Biochemist: The target is a Dabb family protein from Methylothermaceae, or one domain of it: MKYWLLVSWLFFCGAAMAGDLERPGRVKHVVLIQLKNPEDLGRFMGLSKRLVKLPGVVRYSIGPTVPKEDERKEGFDVGVVVTLENRQALYDYLRHPRHQEIIEAMRPLVARIEVFDFVTH

The starting binder is a nanobody, numbered sequentially along its chain: EVQLQASGGGLVQAGGSLRLSCAASGSGFFYYTKAWYRQSPGKERELVAKSAIFSDDYADSVKGRFTISNDAAKNTVDLQMNSLKPEDTAVYYCNAEPSSSYRGGGLGEEVWGQGTQVTVSS

How does it sit?

Structural biologist: CDR1 lies against the target's helices, touching Tyr91, Leu94 and Ile103. CDR2 meets target Arg107 and Val110, while CDR3 runs along a target strand, hydrogen-bonding to the backbone at Ile113, Val115 and Asp117. All structures and outcomes here are computed, with nothing measured.

Biochemist: The first mutation is Arg103Leu in CDR3, where the arginine makes backbone hydrogen bonds with target Val115 and Asp117. What happens?

Structural biologist: Predicted affinity falls, and no reliable pose emerges. Leucine could make the same backbone bonds, so the contacts don't explain it. The start remains the parent sequence.

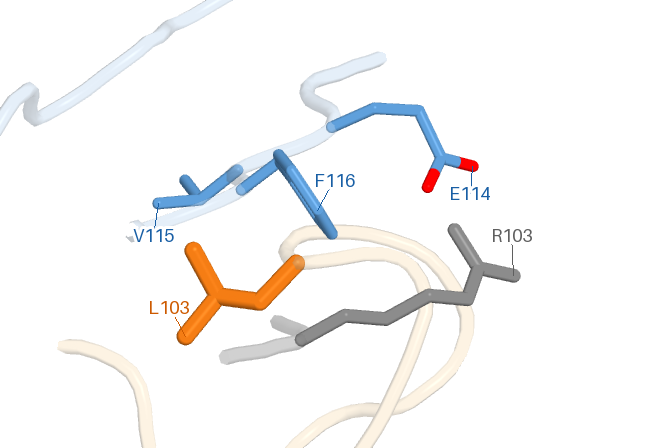
Arg103Leu overlaid near target Glu114, Val115 and Phe116, with the old side chain gray, the new orange and target residues blue. Here and below, any dashes link polar atoms that lie close in one sampled model; the text counts only contacts that most of the models share.

Biochemist: What about Asp56Tyr in CDR2? The aspartate has no lasting target contact.

Structural biologist: It is predicted to strengthen binding and enters the parent sequence. The tyrosine only grazes target Arg107, so the reason is unclear; removing a negative charge near target Glu104 may help.

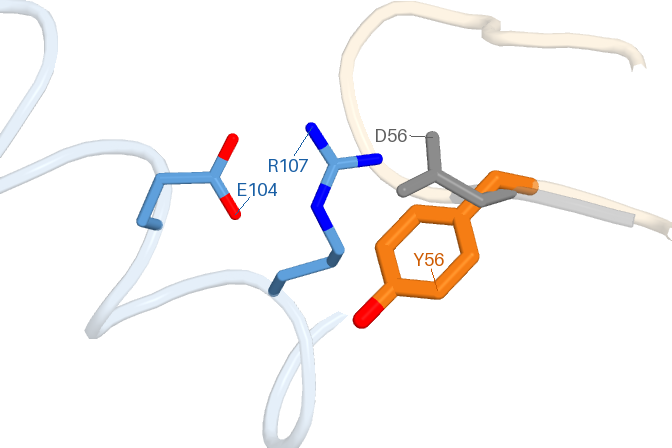
Asp56Tyr beside target Glu104 and Arg107.

Biochemist: Now Tyr31Phe, Ser55Lys and Ser101Asp together. In the binder, CDR1's Tyr31 rests on target Leu94 and Val115, CDR2's Ser55 has no stable contact, and CDR3's Ser101 bonds to the target backbone at Ile113 and Val115.

Structural biologist: Predicted affinity is about level, so the parent sequence stays. Binder Phe31 adds target His29, Lys55 brushes target Arg107, and Tyr56 gains a hydrogen bond to target Glu104. But binder Asp101 loses the Ile113 bond and sits near the like-charged target Glu114. Gains and losses may cancel.

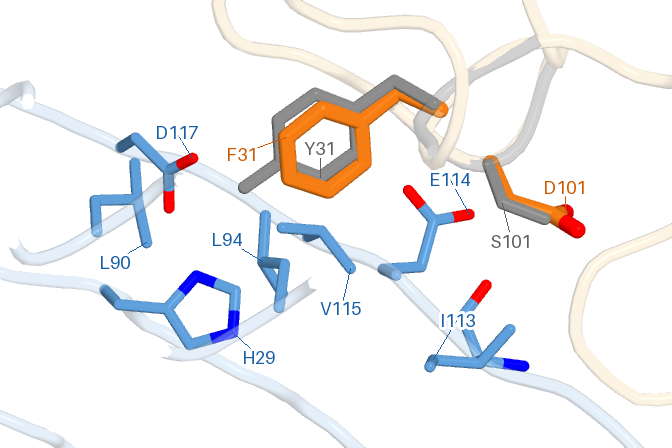
Tyr31Phe and Ser101Asp near target His29, Leu94, Ile113, Glu114 and Val115.

Biochemist: And Arg103Leu with Tyr56 in place? Here the arginine pairs with target Val115's backbone and lies against Phe116.

Structural biologist: It is a far poorer predicted binder, without a dependable pose, and is dropped. In this setting leucine apparently can't replace arginine.

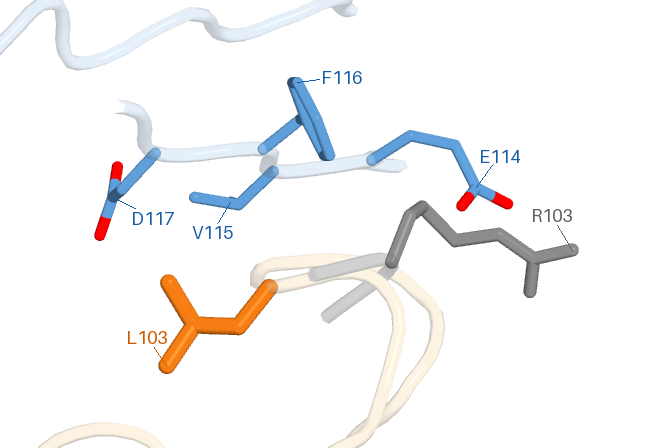
Arg103Leu overlaid near target Val115, Phe116 and Asp117.

Biochemist: Next door is Tyr102Leu. That tyrosine lies on target Val115 and Asp117.

Structural biologist: Predicted affinity falls steeply, so the tyrosine stays. The variant can't be placed with confidence; perhaps this stretch of strand needs a broad ring over it.

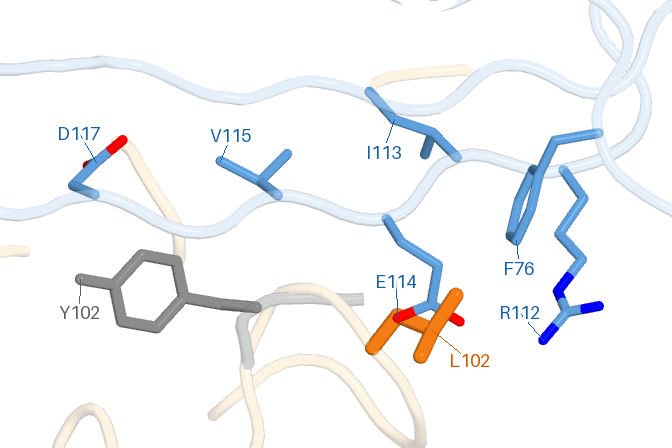
Tyr102Leu overlaid near target Val115 and Asp117.

Biochemist: Suppose we combine Tyr31Trp, Arg103Thr and Gly104Thr. Binder Tyr31 touches target Leu94 and Val115, and Arg103 touches Val115 and Phe116. CDR3's Gly104 has no consistent partner.

Structural biologist: The trio is predicted to weaken binding greatly and is set aside. With three changes and no trustworthy pose, none can be singled out.

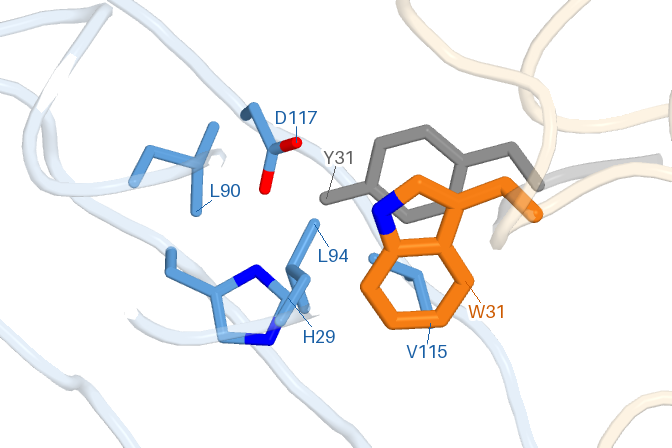
Tyr31Trp overlaid near target His29, Leu94, Val115 and Asp117.

Biochemist: How about Ile53Ser, Phe54Gln and Gly104Val, again replacing that glycine? In CDR2, Ile53 makes a backbone hydrogen bond to target Arg107 and touches Ile113, while Phe54 covers target Arg107, Val110 and Ile113.

Structural biologist: Predicted affinity falls sharply, and the parent sequence stands. The pose is uncertain. Putting polar side chains on a greasy patch is a plausible cause, but so is losing the glycine.

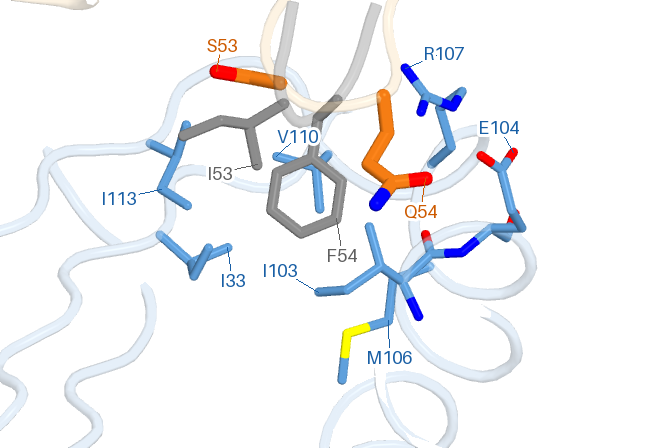
Ile53Ser and Phe54Gln overlaid near target Arg107, Val110 and Ile113.

Biochemist: Take Ile53Phe, Ser101Gln and Gly104Lys. These replace the isoleucine on target Arg107 and Ile113, the serine bonded to the target strand, and the same glycine.

Structural biologist: They are predicted to diminish binding severely, and none is kept. No convincing pose appears. All three add bulk, which could crowd the interface.

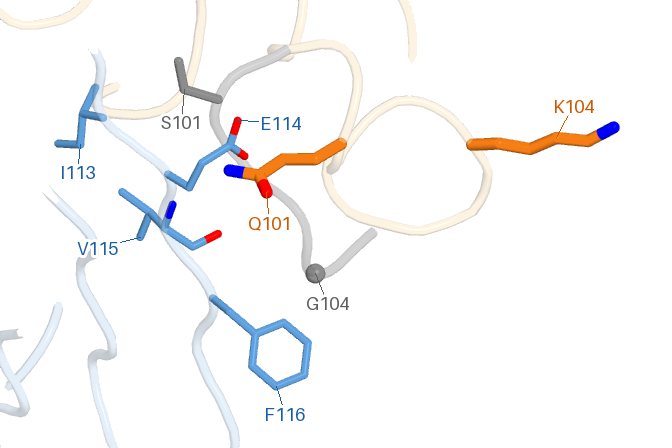
Ser101Gln and Gly104Lys overlaid near target Ile113, Glu114, Val115 and Phe116.

Biochemist: What does Gly104Tyr do alone, given that the glycine has no regular contact?

Structural biologist: It makes a much poorer predicted binder, again with no settled pose, so the glycine stays. CDR3 may need its flexibility or small size, which could also have contributed to the three preceding losses.

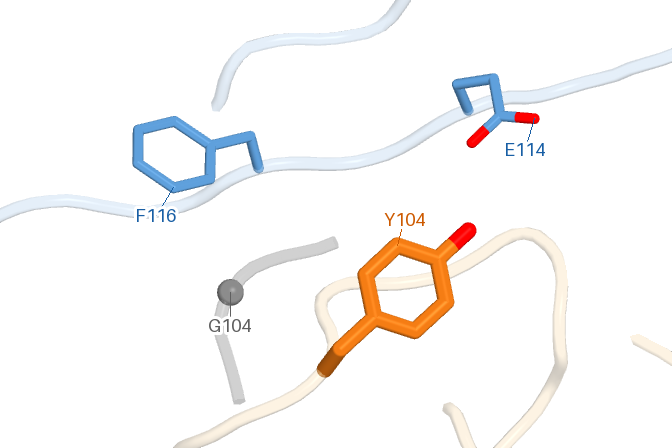
Gly104Tyr overlaid near target Glu114 and Phe116.

Biochemist: Next come Gly28Trp, Ala52Glu and Arg103Leu. CDR1's Gly28 has no persistent contact, CDR2's Ala52 skims target Arg107, and Arg103 still meets target Val115 and Phe116.

Structural biologist: Predicted affinity rises sharply, and this becomes the parent sequence. Binder Trp28 spreads across target Arg87, Leu90, Tyr91 and Leu94. Binder Leu103 keeps the backbone bond and nestles against target Glu114, Val115 and Phe116. Binder Glu52 hardly reaches target Arg107, while Tyr56 now hydrogen-bonds to target Glu104 and Arg107. Leucine alone lowers predicted affinity, so its companions evidently change the picture. The tryptophan's broad nonpolar contact is the likeliest cause, though no step isolates it.

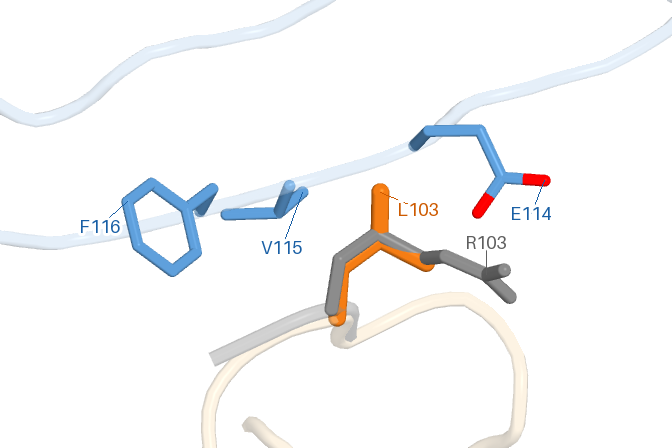
Arg103Leu against target Glu114, Val115 and Phe116.

Biochemist: From there, consider Tyr31Trp, Glu52Asp and Tyr56His. Binder Tyr31 now hydrogen-bonds to target His29 and Asp117, besides touching Leu94 and Val115. Binder Glu52 and Tyr56 sit as you describe.

Structural biologist: The set is predicted to weaken binding substantially and isn't adopted. Binder Trp31 still packs but loses both hydrogen bonds, His56 holds target Arg107 but not Glu104, and Asp52 stays marginal. Binder Trp28 also slips off target Leu94, and Ile53 and Ala72 lose backbone bonds to the target. The missing tyrosine hydroxyls may matter, but the effects can't be separated.

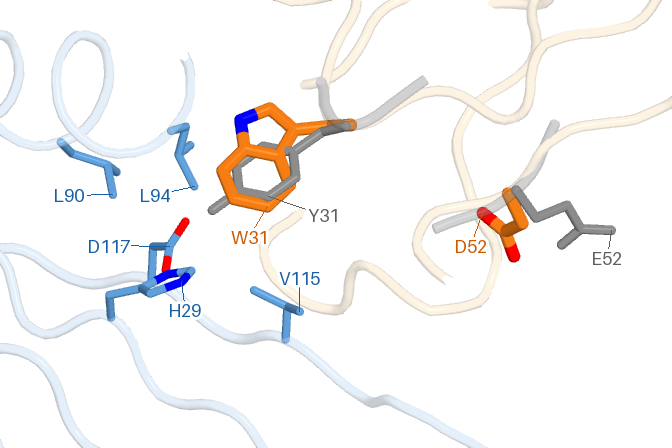
Tyr31Trp and Glu52Asp, with target His29, Leu94, Val115 and Asp117.

Biochemist: And Tyr56Glu? The tyrosine leans on target Arg107 and bonds to both it and Glu104.

Structural biologist: Predicted affinity falls a long way, no pose is credible, and the tyrosine stays. Glutamate might pair with the arginine, but it lacks the ring and could repel target Glu104. That fits aspartate also trailing tyrosine here.

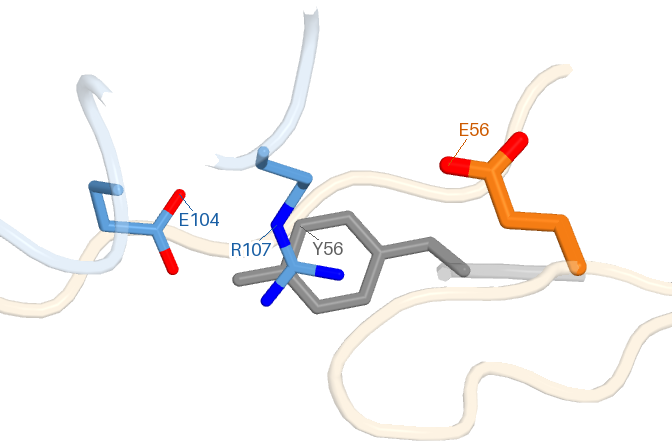
Tyr56Glu beside target Glu104 and Arg107.

Biochemist: What of Tyr102Pro, replacing the ring on target Val115 and Asp117?

Structural biologist: It is predicted to diminish binding heavily and is discarded. The model finds no firm placement. Like leucine, proline lacks the aromatic ring, and it may also distort the backbone pairing.

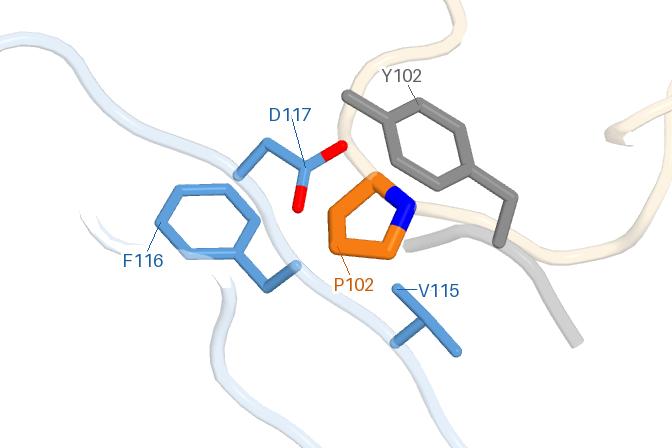
Tyr102Pro overlaid near target Val115, Phe116 and Asp117.

Biochemist: Back in CDR2 there is Phe54Ile. The phenylalanine currently touches target Val110 and Ile113.

Structural biologist: That is predicted to boost binding, and it joins the parent sequence. The isoleucine keeps both contacts and adds target Arg107. Binder Tyr102 gains target Phe116, while Leu103 stops packing against target Val115. A smaller, still hydrophobic side chain seems to fit this patch better.

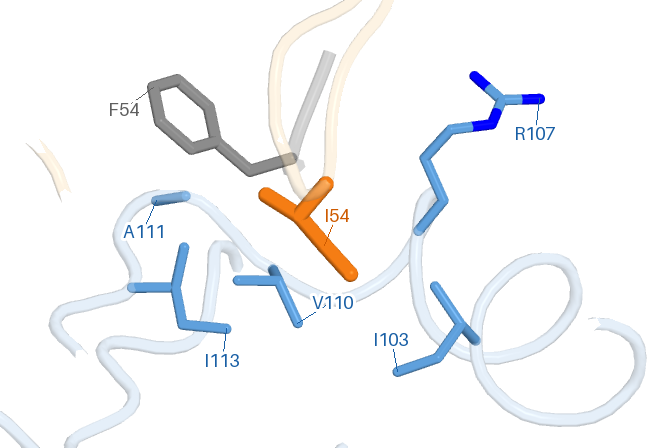
Phe54Ile against target Arg107, Val110 and Ile113.

Biochemist: And Leu103Gly? The leucine contacts target Glu114 and Phe116 and pairs with Val115's backbone.

Structural biologist: Predicted affinity falls, so leucine stays. The backbone bond survives, but the side-chain packing goes, and binder Tyr102 loses target Phe116 and Asp117. A side chain here probably helps seat the loop.

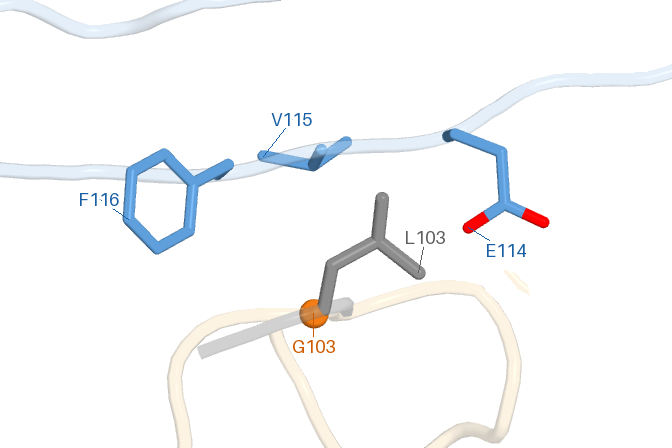
Leu103Gly beside target Glu114, Val115 and Phe116.

Biochemist: Which design comes out best overall?

Structural biologist: The one carrying Gly28Trp, Ala52Glu, Phe54Ile, Asp56Tyr and Arg103Leu. It is a far better predicted binder than the start, with a confidently modelled interface: EVQLQASGGGLVQAGGSLRLSCAASGSWFFYYTKAWYRQSPGKERELVAKSEIISYDYADSVKGRFTISNDAAKNTVDLQMNSLKPEDTAVYYCNAEPSSSYLGGGLGEEVWGQGTQVTVSS

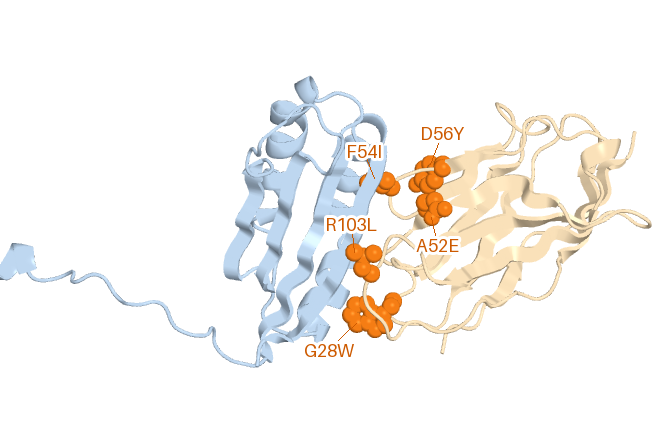
The final complex, target pale blue and binder pale orange, with changed side chains as orange spheres.

Biochemist: So what does this target want from a binder?

Structural biologist: The predictions favor covering three neighboring surfaces. On the helical side, the best design puts binder Trp28 over target Leu90, Tyr91 and Leu94, with Tyr31 bonding to target His29 and Asp117, although neither position is varied alone.

Around target Arg107, Val110 and Ile113, they favor hydrophobic side chains at binder positions 53 and 54, especially isoleucine at 54. Binder position 56 suits tyrosine, whose ring rests on target Arg107 while its hydroxyl can reach Glu104.

Along the target strand from Ile113 to Asp117, they favor backbone pairing through binder Ser101 and Leu103, with Tyr102's ring between them and glycine at 104. That leucine is favored only in a design that also has Trp28 and Glu52. In the binder, the predictions argue against an acid at 56, losing the ring at 102, stripping the side chain from 103, or adding bulk at 104.